# Supplementary Note: Interface Chemistry of an Antibody Fv Against the Iron-Only Hydrogenase System Regulator

The target was a bacterial iron-only hydrogenase system regulator, and the binder was an antibody Fv with one heavy and one light variable domain. All structures and binding outcomes described here came from a predictive model; none was measured at the bench. Residues were numbered sequentially along each chain shown.

Target sequence: MDSRVSVISIIIKDEEAAGTVNELLHEFRQYIVGRMGIPYRERKVSIISVVLDAPGDVTSSLSGKLGMIDGVSAKTLTAKM

Starting binder: VH: QVQLQESGPGLVKPSETLSLTCSVSGGSVSDFSRTWIRQPPGKGLEWVGYIISSGSTNYNPSLKSRITISVAPSKNHFSLELTSMTAADTAVYYCARLSLKYGRFVSYWGQGTLVTVSS VL: DIVMTQSPVSLPVTPGEPASISCNSSQSLVLSGGLTYLDWYLQKPGQSPKLMIYLASKRYFGVPDRFSGSGSGTDFTLKISRVEAEDVGVYYCMQLDQAPLTFGPGTRVDIK

The predicted pose of the binder on its target:
Amino acid sequence: MDSRVSVISIIIKDEEAAGTVNELLHEFRQYIVGRMGIPYRERKVSIISVVLDAPGDVTSSLSGKLGMIDGVSAKTLTAKM
Amino acid sequence: QVQLQESGPGLVKPSETLSLTCSVSGGSVSDFSRTWIRQPPGKGLEWVGYIISSGSTNYNPSLKSRITISVAPSKNHFSLELTSMTAADTAVYYCARLSLKYGRFVSYWGQGTLVTVSS
Amino acid sequence: DIVMTQSPVSLPVTPGEPASISCNSSQSLVLSGGLTYLDWYLQKPGQSPKLMIYLASKRYFGVPDRFSGSGSGTDFTLKISRVEAEDVGVYYCMQLDQAPLTFGPGTRVDIK
Repeated sequence: MDSRVSVISIIIKDEEAAGTVNELLHEFRQYIVGRMGIPYRERKVSIISVVLDAPGDVTSSLSGKLGMIDGVSAKTLTAKM
Repeated sequence: QVQLQESGPGLVKPSETLSLTCSVSGGSVSDFSRTWIRQPPGKGLEWVGYIISSGSTNYNPSLKSRITISVAPSKNHFSLELTSMTAADTAVYYCARLSLKYGRFVSYWGQGTLVTVSS
Repeated sequence: DIVMTQSPVSLPVTPGEPASISCNSSQSLVLSGGLTYLDWYLQKPGQSPKLMIYLASKRYFGVPDRFSGSGSGTDFTLKISRVEAEDVGVYYCMQLDQAPLTFGPGTRVDIK
């Protein structure tokens, strides 16, 4: 399977979901090129951007699993390379 | 607890569009993923698709061009539209919350509604 | 797509005896590298499916401890240590590792 570079933008609206998001990202750590996290207390959200280099089915699996977490929004942008 | 209830027509003519609504009570429709699953009479379960909290959708490829799943937050509903119905689409349709909360799965299903396509 | 299979198709049981149901996936469900996203559902006659086991081995709340799940990769098992009359129905495995989400064809458990 050909790997592609993707960015997943994650907004955590429920503070109690942060642990679940981090566990999920840890499961996929071998594909993560980099990540940035901002706890934005003024709006009571946490924002995570994750860069992946992974086959499409792996990226889709992570995106779908993130989307199944209550209180979490995630969107994926895949680079055309 | 969150409760889900399907509603819509029990009979659909061939080539017409099925429209089903899932009414949510005991919680906000916007707080969890929203899934449709169907079961032809006497047969197994088939995932139709879902719409996640961000608004992104994922549809069963075998039905993909015919499916629209949407949310009406003002009415606390989510919906399924399935175009170009045929006899093969006769099934019990379930709406469901299949989501992860505090590291545990949450699985709530509606009672199901039978949709028959008259041939 | 990940194809799920189950065996047996039908499992007649005697109350008090153990029962075992197998589920197999066409691809490893550990592609994600950690947790095994496999559920077991029970659909009793005339009812919607109810979650019994999630993440291959964790019991859903309210599920009796006579139910257990095991397995990883492609081979999974649901066991009932002592079957009771209320356990009758069709058991489905379902993978949630990647879309499309897919179910096994079901195993009917009935009392002899």

The site posed a mixed chemical problem. Its helices offered acids (Glu16, Glu27), a base (Lys65) and greasy patches (Leu24, Phe28, Val58, Met68). A loop carrying Asp70 and Gly71 led into a strand, Val72 to Lys75. A binder therefore had to match opposite charges, cover nonpolar surface and satisfy exposed backbone groups at once. In the starting model, the heavy chain covered the loop, the strand and the region around target Glu16, while the light chain lay over target Phe28, Val58, Ser61 and Lys65. Each mutant below was built on the reference, meaning the best design up to that point.

## 1. Heavy Leu98Asn with light Ser32Thr

This mutant combined a substitution in heavy CDR3 with one in light CDR1. It was a poorer predicted binder than the reference, which was retained. Heavy Leu98 had made only marginal contact with target Met68, and light Ser32 had rested against target Phe28. With Asn98 and Thr32 in place, the model could not position either residue reliably. Exchanging a nonpolar leucine for a polar asparagine near a methionine may have been unfavorable, but the two substitutions were not separated.

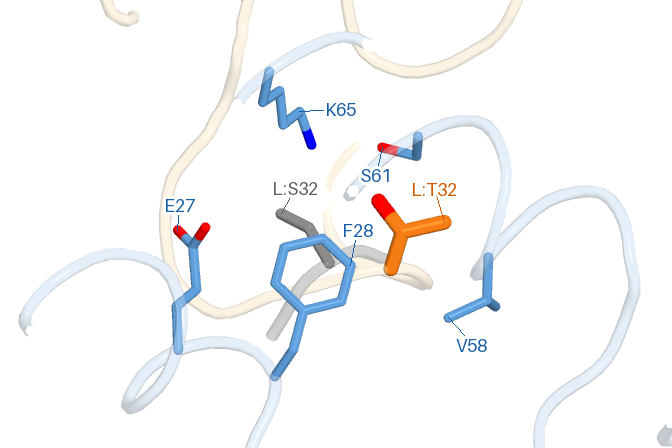
Light Ser32Thr near target Glu27, Phe28, Val58, Ser61 and Lys65, with the old side chain in gray, the new one in orange and target residues in blue. In every panel, a dashed line is a polar contact in that particular model; a bond that most other predictions lack is treated as absent in the text.

## 2. Heavy Tyr102Asp

Tyr102 sat in heavy CDR3, and the substitution replaced its aromatic ring with a short acid. The modelled interface was essentially unchanged, and the reference stayed as it was. Tyr102 had hydrogen-bonded to target Glu16 and packed against it, whereas Asp102 placed a second negative charge near that same acid. Like charges would be expected to repel, so the contacts did not explain why the predicted effect was neutral.

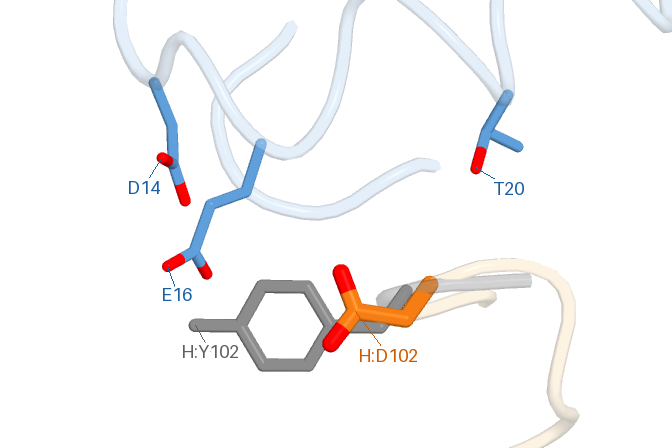
Heavy Tyr102Asp beside target Asp14, Glu16 and Thr20.

## 3. Heavy Ser53Ile

This substitution exchanged a small polar residue in heavy CDR2 for a branched nonpolar one. The mutant far outperformed the reference in silico and became the new reference, so Ile53 was carried forward. The Ser53 side chain had hydrogen-bonded to the backbone of target Val72. Ile53 gave up that bond and packed across target Gly71, Val72 and Ser73. The likely reason was its larger nonpolar surface, which covered more of this stretch than serine could.

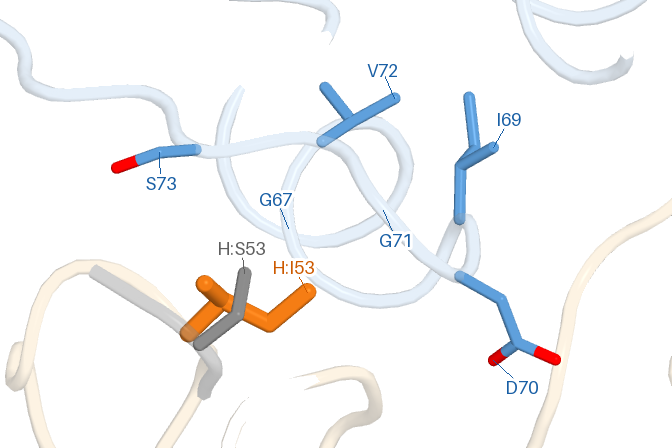
Heavy Ser53Ile over target Gly67, Ile69, Asp70, Gly71, Val72 and Ser73.

## 4. Light Asp97Asn

Asp97 lay in light CDR3, and the substitution removed its negative charge while nearly preserving its size. The modelled interface deteriorated sharply, and the reference was kept. The backbone of Asp97 had hydrogen-bonded to target Ser61 and Lys65; Asn97 had no dependable placement. Because the two side chains are so similar in size, the result suggested that an acid was valuable beside the positively charged target Lys65.

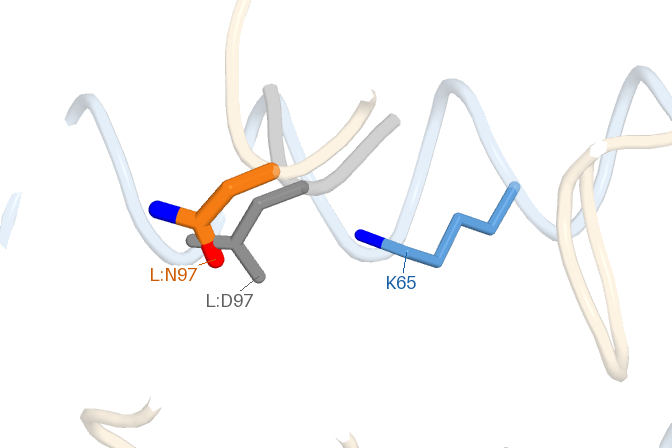
Light Asp97Asn near target Lys65, with the variant laid onto the earlier design's pose.

## 5. Light Tyr37Phe

In light CDR1, this substitution removed a single hydroxyl group and left the aromatic ring. It was predicted to destabilize the complex severely, and the reference did not change. Tyr37 had hydrogen-bonded to target Glu27 and packed against both Glu27 and Lys65. No trustworthy position emerged for Phe37. Phenylalanine keeps the ring but cannot form the side-chain hydrogen bond, so loss of that polar link to target Glu27 was the probable cause.

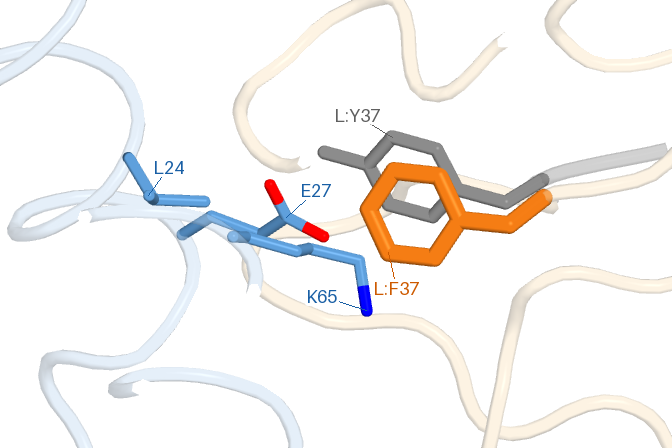
Light Tyr37Phe near target Leu24, Glu27 and Lys65, with the variant laid onto the earlier design's pose.

## 6. Heavy Tyr102Asp with light Asp97Asn

Two substitutions already examined singly were combined here on the reference carrying heavy Ile53. The mutant was a far poorer predicted binder, and neither change was adopted. Heavy Tyr102 had packed on target Gly19 and Thr20, with a backbone hydrogen bond to Thr20; Asp102 instead lay near the like-charged target Glu23. Light Asn97 kept the backbone hydrogen bonds to target Ser61 and Lys65. Light Asp97Asn alone had caused a similarly large predicted loss, so the missing acid could account for much of this one, even with those backbone bonds intact.

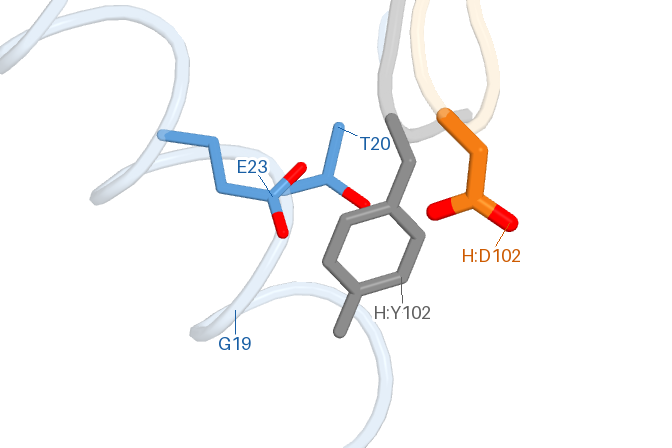
Heavy Tyr102Asp near target Gly19, Thr20 and Glu23.

## 7. Light Leu31Phe

This substitution put an aromatic ring in place of a leucine in light CDR1. The predicted effect was strongly negative, leaving the reference in place. Leu31 had packed on target Asp57, and its backbone had hydrogen-bonded to target Tyr31. Neither contact could be confirmed for Phe31, whose modelled location was uncertain. The bulkier ring may simply have been too large for the space that leucine occupied.

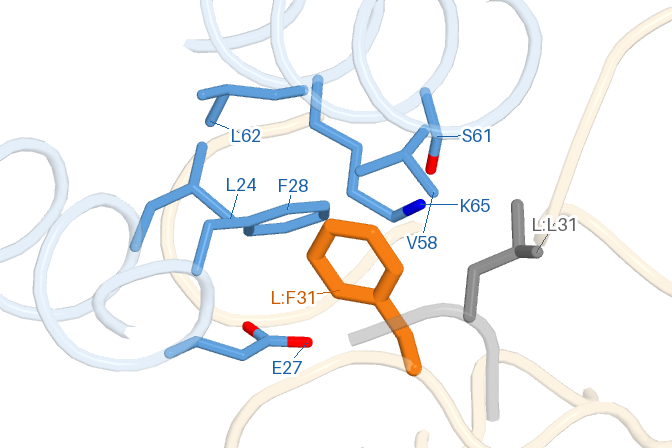
Light Leu31Phe near target Leu24, Glu27, Phe28, Val58, Ser61, Leu62 and Lys65, with the variant laid onto the earlier design's pose.

## 8. Light Asp97Ser

The same light CDR3 position was tested with a small, neutral, polar side chain. In silico, the mutant underperformed the reference by a wide margin and was not carried forward. Asp97 had again offered backbone hydrogen bonds to target Ser61 and Lys65, while Ser97 could not be placed with confidence. Serine, like asparagine, lacks the negative charge that would complement target Lys65, which remained the simplest explanation.

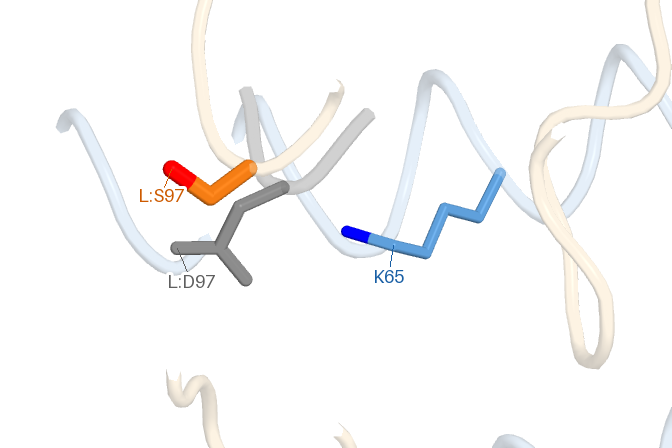
Light Asp97Ser near target Lys65, with the variant laid onto the earlier design's pose.

## 9. Light Ser32His with light Tyr37Glu

Both substitutions fell in light CDR1. Together they were predicted to destabilize the complex greatly, and the reference stood. Ser32 had hydrogen-bonded to target Glu27, packed on Glu27 and Phe28, and made a backbone hydrogen bond to Gln30. His32 turned to target Gln30 and Tyr31, hydrogen-bonding to both and packing on Tyr31. Glu37 kept only a slight contact with target Lys65, losing Tyr37's hydrogen bond to Glu27. Heavy Tyr102 gained a hydrogen bond to target Glu16, without rescuing the outcome. An added acid near target Glu27 was a plausible liability, although the pair was never separated.

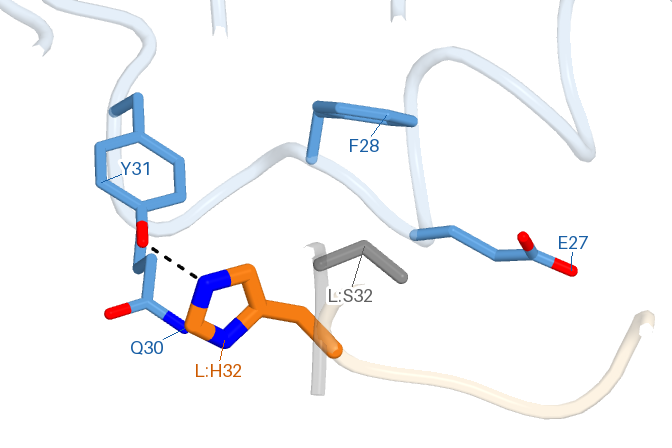
Light Ser32His near target Glu27, Phe28, Gln30 and Tyr31.

## 10. Heavy Ile52Leu with heavy Leu100Arg

This mutant paired a conservative change in heavy CDR2 with a change from nonpolar to positively charged in heavy CDR3. It was a better predicted binder than the reference, by a clear margin, and both substitutions were carried forward. Leu52 packed on target Gly67 just as Ile52 had. Leu100 had packed on target Leu24, Lys65 and Ile69; Arg100 kept only the Ile69 packing but made backbone-to-backbone hydrogen bonds with both Met68 and Asp70, where Leu100 had bonded only to Met68. Elsewhere, light Leu31 gained packing on target Val58 and light Ser32 lost packing on Glu27. A positive charge near acidic Asp70 may have helped, but the benefit could not be assigned to either substitution.

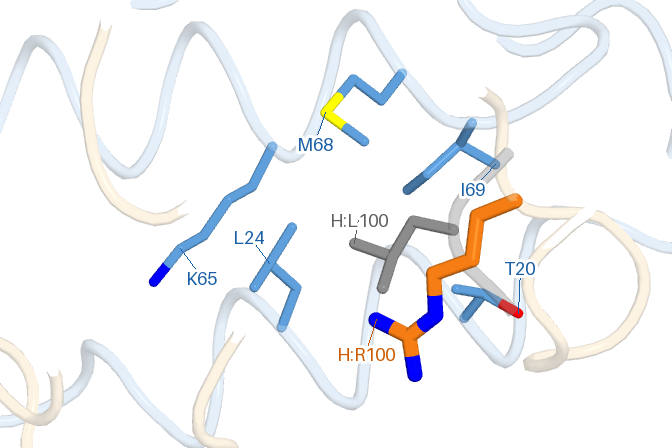
Heavy Leu100Arg near target Thr20, Leu24, Lys65, Met68 and Ile69.

## 11. Light Ser32Tyr

A large aromatic residue replaced the small serine in light CDR1. The predicted effect was negligible, and the reference, now carrying heavy Leu52, Ile53 and Arg100, was unchanged. Tyr32 still packed on target Phe28 but lost the backbone hydrogen bond that Ser32 had made to Gln30. Light Leu31 also lost its packing on target Val58. Extra aromatic surface may have offset these losses.

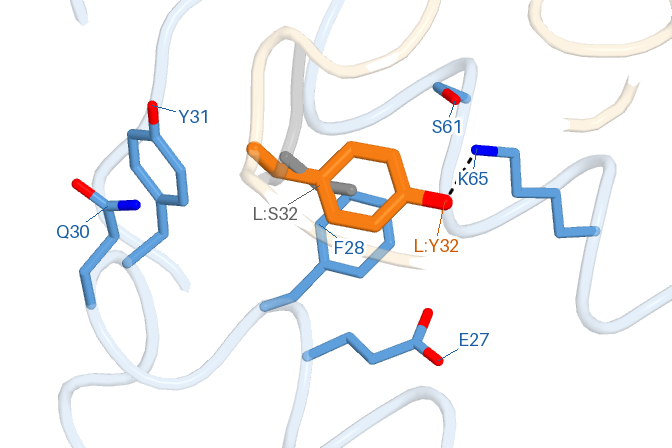
Light Ser32Tyr near target Glu27, Phe28, Gln30, Tyr31, Ser61 and Lys65.

## 12. Light Leu35Arg with light Leu96Trp

One substitution added a positive charge in light CDR1, and the other a large aromatic ring in light CDR3. The mutant performed on a par with the reference in silico and was not adopted. Arg35 formed a salt bridge with target Glu23 and kept Leu35's backbone hydrogen bond to, and packing on, Glu27. Trp96 exchanged packing on target Met68 for packing on, and a backbone hydrogen bond to, Lys65. Heavy Tyr50 gained packing on Met68, and light Ser32 gained a hydrogen bond to, and packing on, Glu27. Against this, heavy Ile53 lost packing on target Ser73, and light Asp97 lost its salt bridge with Lys65. Gains and losses may have balanced.

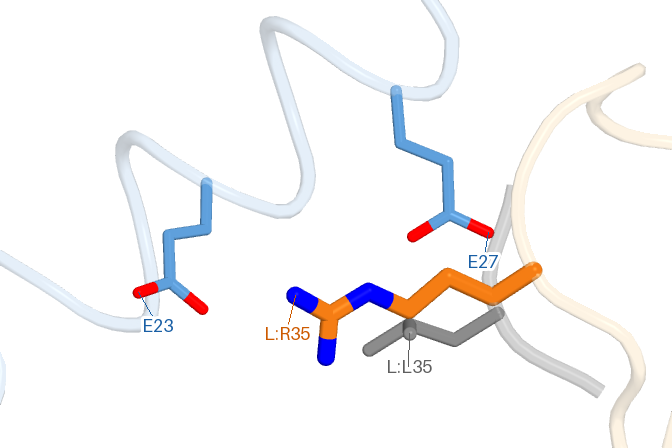
Light Leu35Arg near target Glu23 and Glu27.

## 13. Heavy Gly103Gln

This substitution gave a long polar side chain to a heavy CDR3 position that had none. The modelled interface deteriorated markedly, so the reference was retained. The backbone of Gly103 had hydrogen-bonded to target Thr20, and no reliable arrangement was found for Gln103. The added bulk may have prevented the close backbone approach that glycine allowed.

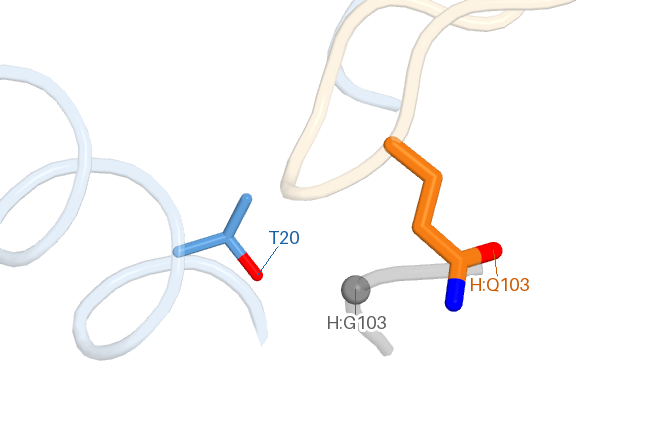
Heavy Gly103Gln near target Thr20, with the variant laid onto the earlier design's pose.

## 14. Heavy Tyr102Leu with light Leu35Ile

The heavy CDR3 tyrosine became a nonpolar leucine, while a light CDR1 leucine became its branched isomer. The predicted effect was strongly negative, and neither substitution was kept. Tyr102 had hydrogen-bonded to and packed on target Glu16; Leu35 had packed on target Glu27 and bonded to it through its backbone. The model was unsure where Leu102 and Ile35 belonged. Leucine cannot replace tyrosine's hydrogen bond to Glu16, but the separate contributions remained unknown.

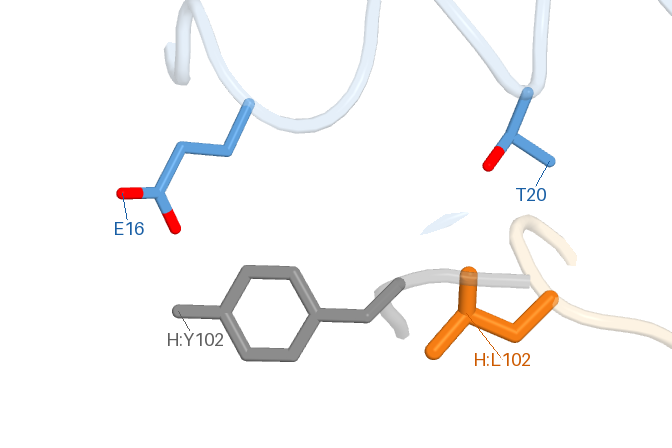
Heavy Tyr102Leu near target Glu16 and Thr20, with the variant laid onto the earlier design's pose.

## 15. Light Gly34Ser with light Asp97Arg

This mutant added a small side chain in light CDR1 and reversed the charge at light position 97. It was a poorer predicted binder than the reference, which was kept. Gly34 had only grazed target Glu27, and Ser34 made no stable contact. Arg97 lost the salt bridge with target Lys65 but formed another with Asp57, and its backbone bonded to Ser61 and Lys65. Light Leu31 gained packing on target Phe28 and Ser61, while light Ser32 exchanged a backbone hydrogen bond to Gln30 for a side-chain one. Placing a positive charge near Lys65 was probably unfavorable, though the two substitutions were not tested apart.

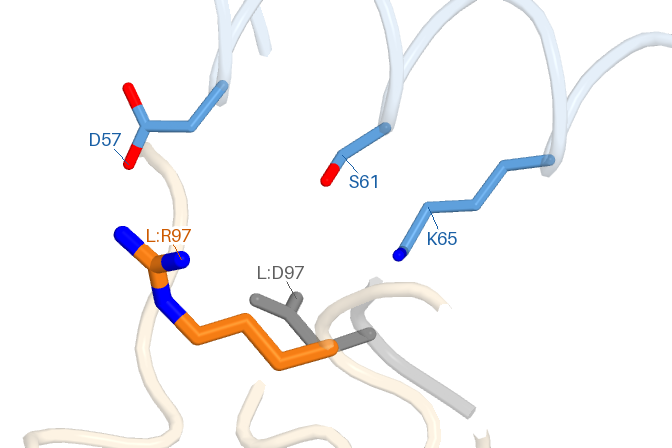
Light Asp97Arg near target Asp57, Ser61 and Lys65.

## The final design

The best design overall was the reference established by heavy Ile52Leu with Leu100Arg, which also carried heavy Ser53Ile. It was a far better predicted binder than the starting Fv, and its modelled interface was confident.

Final binder: VH: QVQLQESGPGLVKPSETLSLTCSVSGGSVSDFSRTWIRQPPGKGLEWVGYILISGSTNYNPSLKSRITISVAPSKNHFSLELTSMTAADTAVYYCARLSRKYGRFVSYWGQGTLVTVSS VL: DIVMTQSPVSLPVTPGEPASISCNSSQSLVLSGGLTYLDWYLQKPGQSPKLMIYLASKRYFGVPDRFSGSGSGTDFTLKISRVEAEDVGVYYCMQLDQAPLTFGPGTRVDIK

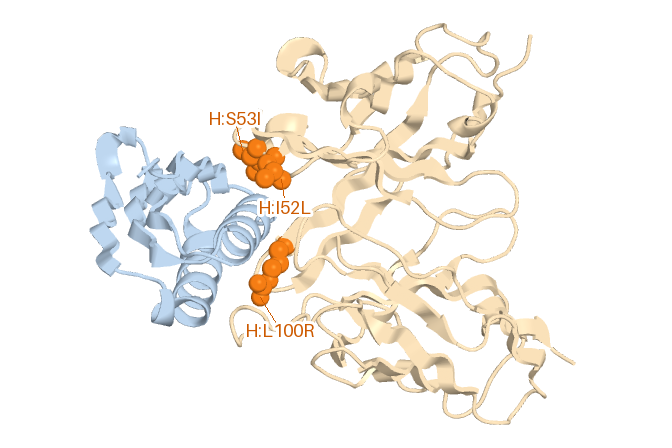
The whole final complex, with the target in pale blue, the binder in pale orange and the side chains that differ from the start as orange spheres.

## What this target wanted from a binder

The predictions favored a nonpolar side chain at heavy position 53, where isoleucine covered target Asp70 to Ser73; this was the clearest single gain. Heavy Leu52 and Arg100 were favored only as a pair. Around them, heavy Arg97 and Ser99 engaged target Asp70 through a salt bridge and a hydrogen bond, and heavy Ser54 reached the strand at Ser73 to Lys75, though none of these three was tested.

At light position 97, the predictions favored an acid facing target Lys65. Neutral replacements were heavily penalized, and arginine fared worse in a paired mutant. Light position 37 favored tyrosine, whose hydroxyl appeared to matter near target Glu27, and light position 31 favored leucine over the larger phenylalanine. Heavy position 103 favored glycine, close to target Thr20.

Other positions looked more tolerant or remained unresolved. Light position 32 accepted tyrosine without predicted loss, while threonine and histidine were tried only in pairs that fared worse. Arginine at light 35 and tryptophan at light 96 were neutral together. Heavy Tyr102 tolerated aspartate in the starting background, but its replacement by leucine was never isolated.

The predictions thus advised against removing the acid at light 97, stripping the hydroxyl from light Tyr37, or adding bulk at light 31 or heavy 103. They also showed that a new salt bridge did not guarantee a better predicted binder: neither light Arg35 nor light Arg97 brought an overall gain in the mutants that carried them.